Target, the PurQ subunit of phosphoribosylformylglycinamidine synthase from Staphylococcus aureus: MKFAVLVFPGSNCDRDMFNAAIKSGVEAEYVDYRETSLSGFDGVLIPGGFSFGDYLRSGAMASVAPIISEVKRLAAEGKPVLGVCNGFQILTEIGLLPGALLHNDSHLFISRNEELEIVNNHTAFTNLYEQGEKVIYPVAHGEGHYYCTDEIYQQLKANNQIILKYVNNPNGSYDDIAGIVNEKGNVCGMMPHPERALETLLGTDSGVKLFEAMVKSWREQHV

Starting design, an 86-residue minibinder: LSEEDRKNITMVAWTLFYLHYAVMQGDERDTRKYFDEYKEVASKVKDEDVKQILKDFAEEFERLRDKEAKLKLTAALIKRLIRILQ

The predicted pose of the binder on its target:
């Protein structure tokens, strides 16, 4: 199994994402967003930790990144796609996930560990967690407010697409939503950083099971 | 637009994202690097209206001293190029 770790201008979490893949026992390669092919990859990791300031949204980059057509192709093939923070924002901008990310209700940047609840453990990203398990992932964002219409929200609930919720909502996200999957369950977006939750010495190791679940799910499809 | 110009305009937009980020960080080395790359890729565009837009940007970017003015200019061109490509 081999992950593509996308690299965008100013990414600072791409190394953490790469290390998460390696720790789960699979190969990973960095792929610059200007590249045109994801051939030979079994999954895509879209890191965050970048911003273009007040005049340009990071999601606008998706309109001119040819690698995005390859991300969509892999997603359509049923391959796992994980977008964290800015990566989640990109997945909503390109239509692989519903909704949008807005400014935090406080209009403040938030950086801390957050307690979260696994509300659906029957996905390729969550199948190593217990239903209702509490986990700790770091958050670091100013635009972490997940928003969707009531119609989209009812679809998310009906299809069990909500996988992760904040215990104490830090940003005003609709219904405490911290992470979702698409209808097929192979595209996952979340605001908290599981790739920064790999070791207790660094604050928390709750994120390890997420990356291991992706590998387990891939192996079960290829046995 | 020809398919060749669409590719080259897309490459210009990519370079502008890197340039915008370098200016935002105050990284003078990367700012120079990506502005030089911008000029190289921009020279490949053949559509006359787009060529003029890209030339006007290069002249104004070199003239500006203010960081915020440079950020506004690069963001405006990125948004313009995205509309052209749609």
């Amino acid at each position: 199994m081999k992950f593509a770790v996308l690299v965008f201008p100013g990414s600072n979490c791409d190394r953490d994402m790469f290390n998460a893949a390696i720790k789960s026992g699979v190969e990973a390669e960095y792929v610059d967003y200007r590249e045109t092919s994801l051939s030979g990859f079994d999954g895509v990791l879209i890191p965050g930790g970048f911003s273009f300031g007040d005049y340009l949204r990071s999601g606008a980059m998706a309109s001119v990144a040819p690698i995005i057509s390859e991300v969509k192709r892999l997603a359509a093939e049923g391959k796992p796609v994980l977008g964290v923070c800015n990566g989640f924002q990109i997945l909503t901008e390109i239509g692989l996930l519903p909704g949008a990310l807005l400014h935090n209700d406080s209009h403040l940047f938030i950086s801390r560990n957050e307690e979260l609840e696994i509300v659906n453990n029957h996905t390729a990203f969550t199948n190593l967690y217990e239903q209702g398990e509490k986990v700790i992932y770091p958050v670091a964002h100013g635009e972490g407010h997940y928003y969707c219409t009531d119609e989209i929200y009812q679809q998310l609930k009906a299809n069990n697409q909500i996988i992760l919720k904040y215990v104490n909502n830090p940003n005003g996200s609709y219904d405490d939503i911290a992470g979702i999957v698409n209808e097929k369950g192979n595209v996952c977006g979340m605001m908290p950083h599981p790739e920064r939750a790999l070791e207790t010495l660094l604050g928390t190791d709750s994120g390890v099971k997420l990356f291991e679940a992706m590998v387990k799910s891939w192996r079960e499809q290829h046995v | 637009l020809s398919e060749e110009d669409r590719k080259n305009i897309t490459m210009v937009a990519w370079t502008l994202f890197y340039l915008h980020y370098a200016v935002m960080q105050g990284d003078e080395r990367d700012t120079r690097k990506y502005f030089d790359e911008y000029k190289e890729v921009a020279s490949k565009v053949k559509d006359e209206d787009v060529k003029q837009i890209l030339k006007d940007f290069a002249e104004e970017f070199e003239r500006l001293r203010d960081k915020e003015a440079k950020l506004k200019l690069t963001a405006a061109l990125i948004k313009r190029l995205i509309r052209i490509l749609q």

The site on PurQ consisted largely of loops, including F8 to G10, Y33 and R34, and a stretch carrying F52, Y55 and L56. A strand contributed D32, and a helix supplied A60, M61 and V64. The starting binder laid helix 1 across this surface through T10, W14, F17, Y18, H20, Y21 and M24, while its helix 4 met target Y55, L56 and the helical part of the site.

All structures and binding outcomes described here came from computation, and none was measured. Each variant was compared with the baseline, meaning the best design up to that point.

The substitution T74I scored below the starting design. Binder T74, in helix 4, had no consistent contact with the target, and the variant could not be placed on PurQ with confidence, so the contacts left the decline unexplained.

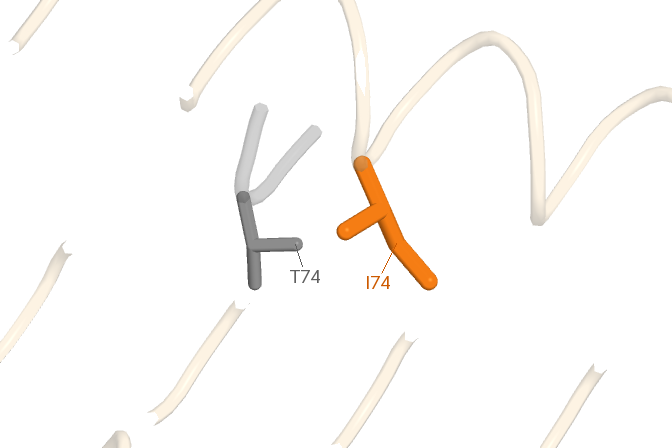
T74I, with no target residue near enough to draw; close-ups show the old side chain in gray, the new one in orange and target residues in blue. The close-ups each come from a single predicted structure, whose polar contacts are dashed; only those that persist from model to model count as bonds in the text.

K79R, also in helix 4, was predicted to bind worse. The lysine had hydrogen-bonded to the backbone of target Y55 and rested against L56. Arginine preserved the charge, but its broader tip may have suited that backbone contact poorly. With no reliable pose for the variant, this remained a guess.

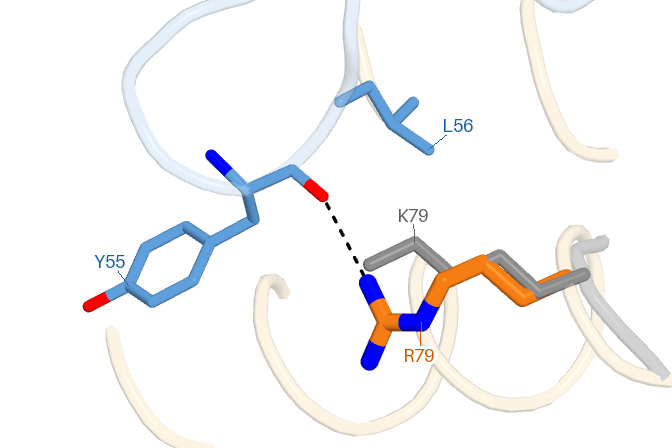
K79R with target Y55 and L56.

A variant combining W14L in helix 1 with K72R in helix 4 scored far above the starting design and became the baseline. Leucine kept the backbone hydrogen bond to target Y33 and the packing against Y33, R34 and V64. It exchanged target P66 for A65 and gave up the tryptophan's hydrogen bond to the V64 backbone. Arginine lay against target Y55, as lysine had.

Nearby, binder M11 gained packing and T15 a hydrogen bond with target R34, while binder Y18 reached target F8. Removing the bulky indole may have let helix 1 settle more closely, although neither substitution was tested alone and the gain belonged to the pair.

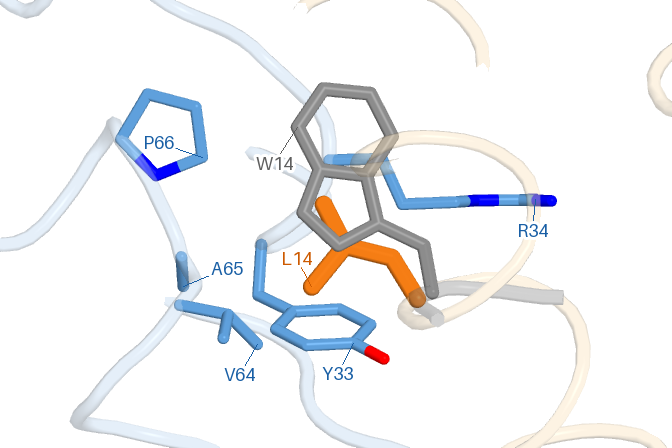
W14L among target Y33, R34, V64, A65 and P66.

R72M left the score about the same, and arginine was retained. Methionine also lay against target Y55, while binder M24 shifted from target F52 to S51 and G53. The positive charge at position 72 thus appeared dispensable when a long, flexible chain still covered the ring.

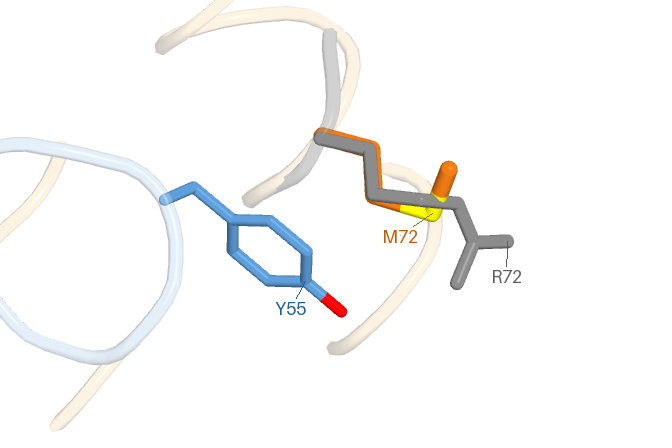
R72M beside target Y55.

Together, F17M and H20Y in helix 1 were expected to reduce affinity. Methionine kept the phenylalanine's contacts with target A60 and M61 and added Y33, but lost F52 and L56. Tyrosine preserved the histidine's hydrogen bond to the target F52 backbone and extended its packing from L56 to F52 and Y55 as well. Elsewhere, binder L14 lost target V64, and binder T15 its bond to target R34. The new ring may not have compensated for the one removed from the hydrophobic patch, but the two effects could not be separated.

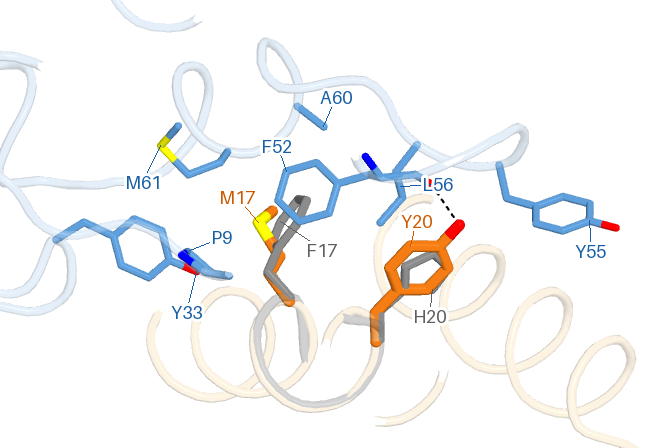
F17M and H20Y with target residues including Y33, F52, Y55, L56, A60 and M61.

With E68D in helix 4, predicted binding was essentially unchanged, and the baseline stood. The shorter acid still hydrogen-bonded to target Y55 and now packed against it too. Binder K79 traded its bond to that tyrosine's backbone for contact with target L56, so gains and losses may have cancelled.

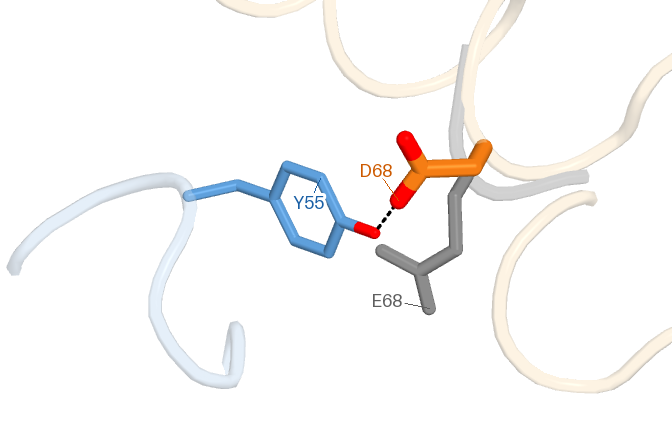
E68D next to target Y55.

The R72L variant was inferior by the score. Leucine still touched target Y55, but binder A75 no longer did, and the hydrogen bond from binder T15 to target R34 disappeared. Since methionine had been tolerated, the shorter, branched shape was a likelier cause than the missing charge.

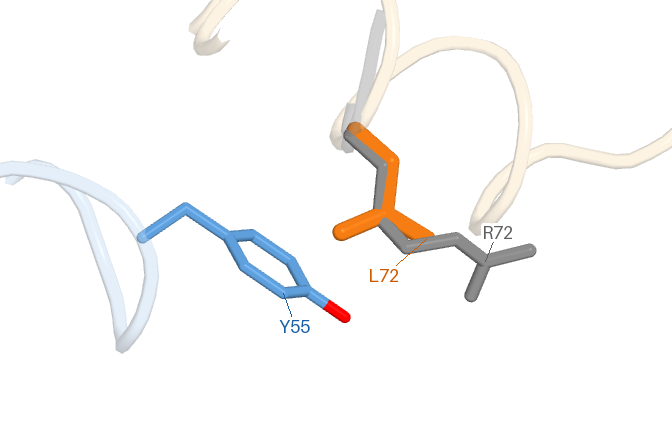
R72L with target Y55.

V41A, in helix 2, was predicted to bind better and was carried forward. Neither valine nor alanine made a persistent contact with the target. The smaller side chain may have adjusted how the binder's helices fitted together, but the interface contacts offered no explanation.

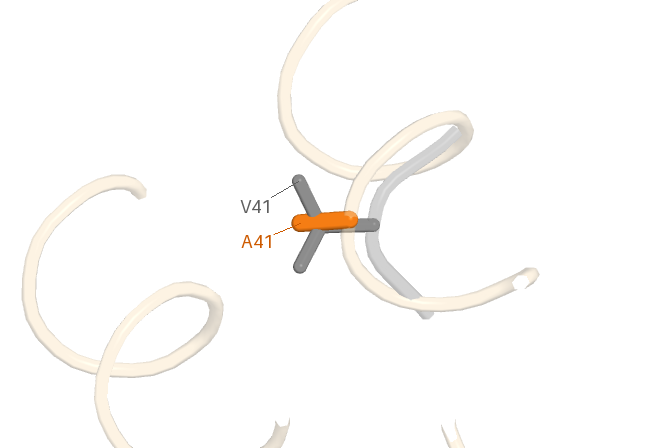
V41A, with no target residue close enough to be shown.

Pairing L14A with Y18R in helix 1 gave a variant that scored below the new baseline. Alanine kept the backbone hydrogen bond to target Y33 and touched P66 in place of V64 and A65, while binder T10, A13 and F17 picked up target V64. The tyrosine had packed against target F8, P9, D32, Y33 and R34 and hydrogen-bonded to D32. Arginine formed a salt bridge with D32, but packed only against P9 and Y33 and brought its positive charge close to target R34. Repulsion and lost aromatic packing were plausible costs, though the pairing left each substitution's share uncertain.

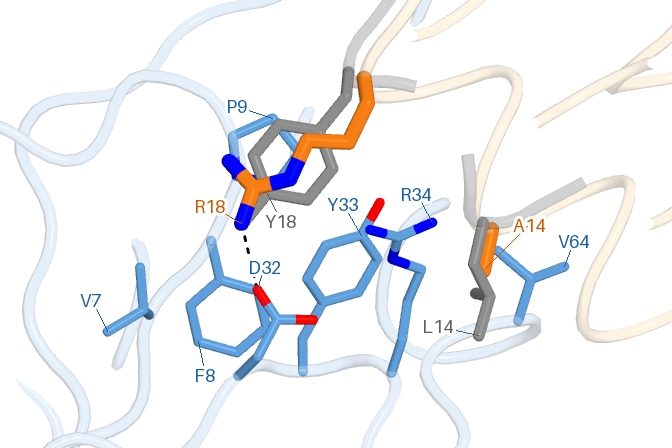
L14A and Y18R with target residues including F8, P9, D32, Y33, R34 and V64.

L54T scored about level with the baseline and was not adopted. This helix 3 position had no regular contact with PurQ as either leucine or threonine, consistent with the lack of effect.

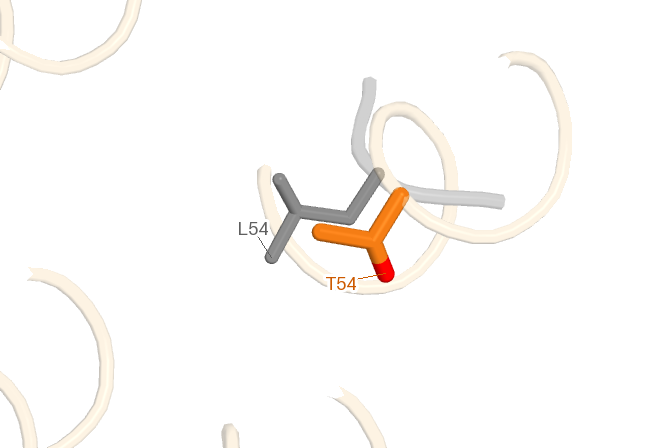
L54T, with no target residue within drawing distance.

E37Q in helix 2 made little difference to expected affinity, so glutamate stayed. Its salt bridge with target R34 became a hydrogen bond from the neutral amide, suggesting that a polar partner served about as well here as a charged one.

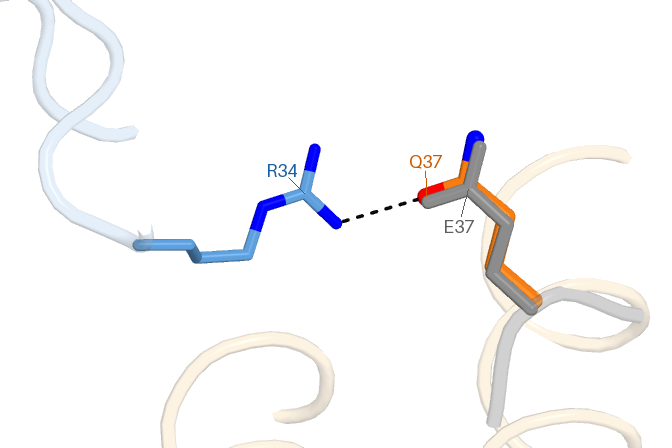
E37Q beside target R34.

The K79Y variant was comparable to the baseline by the score and was not kept. Tyrosine replaced the lysine's hydrogen bond to the target Y55 backbone with one to the R57 backbone, and its ring met L56 and A60. Binder H20, A75 and I82 lost some packing. The new interactions may have offset those losses, a compensation that arginine at this position apparently had not provided.

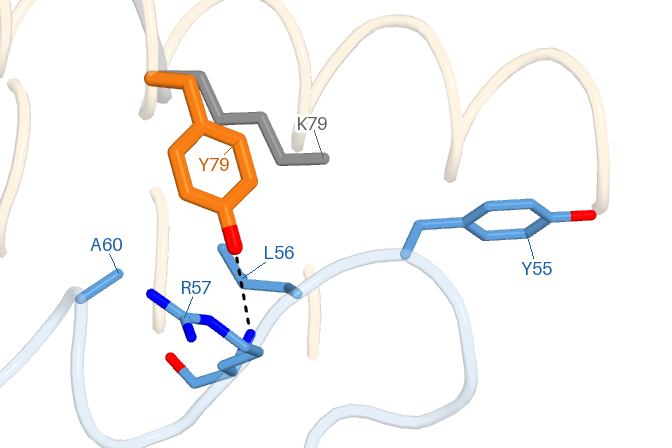
K79Y among target Y55, L56, R57 and A60.

For L14K, the prediction was far worse binding. Leucine had sat against target Y33, R34, V64 and A65, whereas the lysine variant had no trustworthy placement from which to read contacts. A positive charge in that partly hydrophobic space, next to target R34, was probably hard to accommodate.

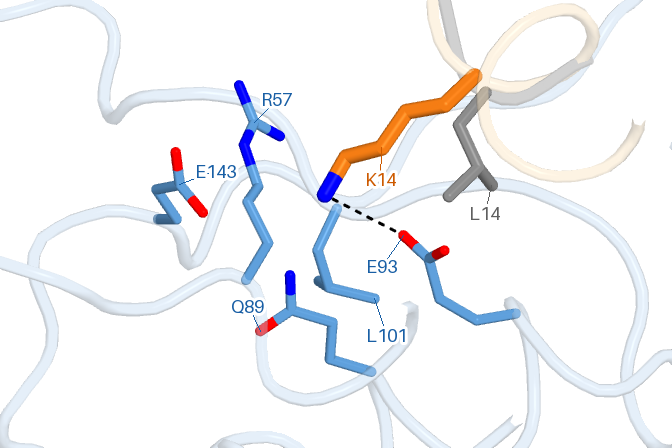
L14K, with the baseline binder overlaid on the variant's pose and target R57, Q89, E93, L101 and E143 drawn.

Y18Q scored far below the baseline. Glutamine still reached target P9 and Y33, but lost the hydrogen bond to D32 and the packing against F8, D32 and R34. Binder M11 and T15 also let go of target R34. This single substitution suggested that the tyrosine's broad ring and hydroxyl both engaged the target directly and helped position neighboring binder residues.

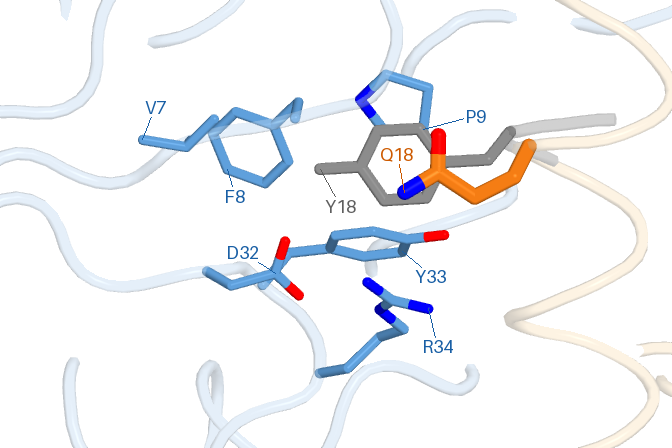
Y18Q with target V7, F8, P9, D32, Y33 and R34.

L14S was expected to enhance affinity, and the variant became the baseline. Serine retained the backbone hydrogen bond to target Y33 and the contacts with Y33 and R34, and it touched P66 instead of V64 and A65. Binder T10, A13 and F17 took over the packing against target V64.

A small, uncharged residue may have allowed helix 1 to lie closer to that valine. The same rearrangement had appeared with alanine, which pointed to Y18R as the likelier liability in that earlier pair without proving it.

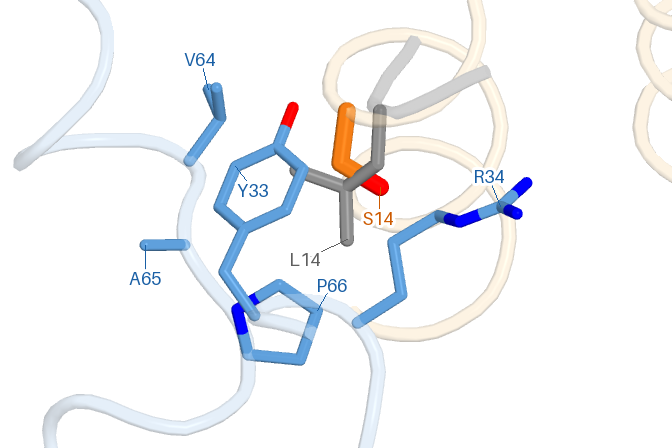
L14S among target Y33, R34, V64, A65 and P66.

On this baseline, R72I was inferior by the score. Isoleucine maintained contact with target Y55, but binder A75 lost target L56. As with leucine, a short, branched hydrophobic chain seemed to fit less well than an extended one.

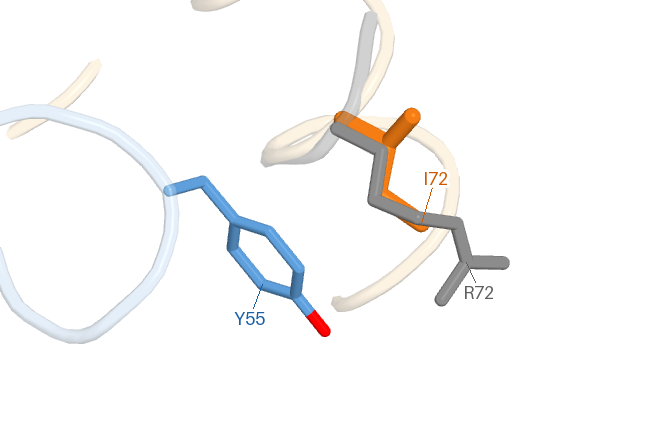
R72I next to target Y55.

F17P combined with R72I was predicted to bind far worse. Proline kept target M61 and V64 and gained Y33, but lost F52, L56 and A60, while isoleucine stayed against target Y55. Binder T10 and M11 also lost their packing. Because R72I alone had cost less, the proline probably accounted for the additional decline, both by removing the aromatic ring and by lacking the backbone amide hydrogen that a regular helix needs.

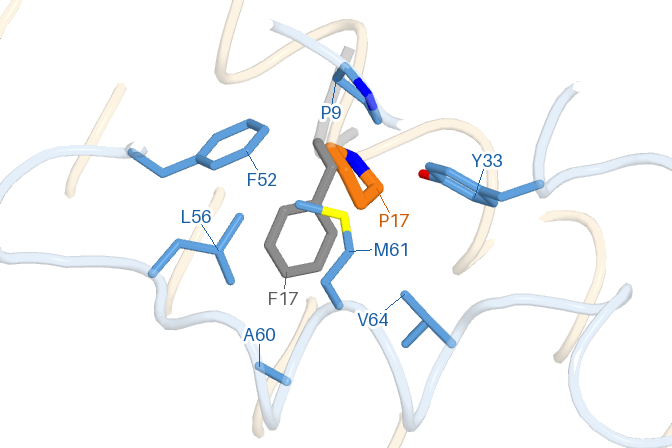
F17P with target P9, Y33, F52, L56, A60, M61 and V64.

The best design overall scored far above the start and had a confidently predicted interface. It carried W14S (reached by way of leucine), V41A and K72R.

Final sequence: LSEEDRKNITMVASTLFYLHYAVMQGDERDTRKYFDEYKEAASKVKDEDVKQILKDFAEEFERLRDKEAKLRLTAALIKRLIRILQ

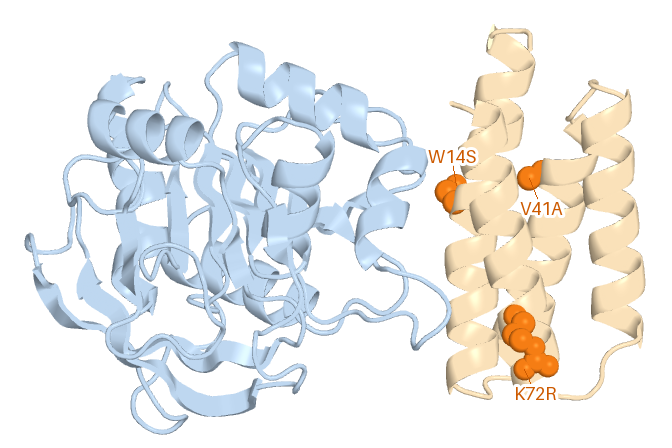
The whole final complex, with the target in pale blue, the binder in pale orange and the side chains that differ from the start as orange spheres.

The predictions favored an interface carried by aromatic residues on binder helix 1. Tyrosine at position 18 had the clearest support, spanning target F8, P9, Y33 and R34 while bonding to D32. Phenylalanine at 17 covered target F52, L56, A60, M61 and V64, although it was only replaced in paired substitutions. Binder position 14 did best with small, neutral serine, and binder M11, T15 and a polar residue at 37 engaged target R34. Away from the interface, alanine was preferred to valine at 41.

On helix 4, facing target Y55 and L56, the predictions favored a long, flexible chain at 72, either arginine or methionine. They accepted either acid at 68, and lysine or tyrosine at 79, each of which reached the target backbone. The binder residues most strongly disfavored were lysine at 14, glutamine at 18 and, by inference, proline at 17. Leucine or isoleucine at 72, isoleucine at 74, arginine at 79, the F17M and H20Y pair, and probably arginine at 18 were also choices to avoid.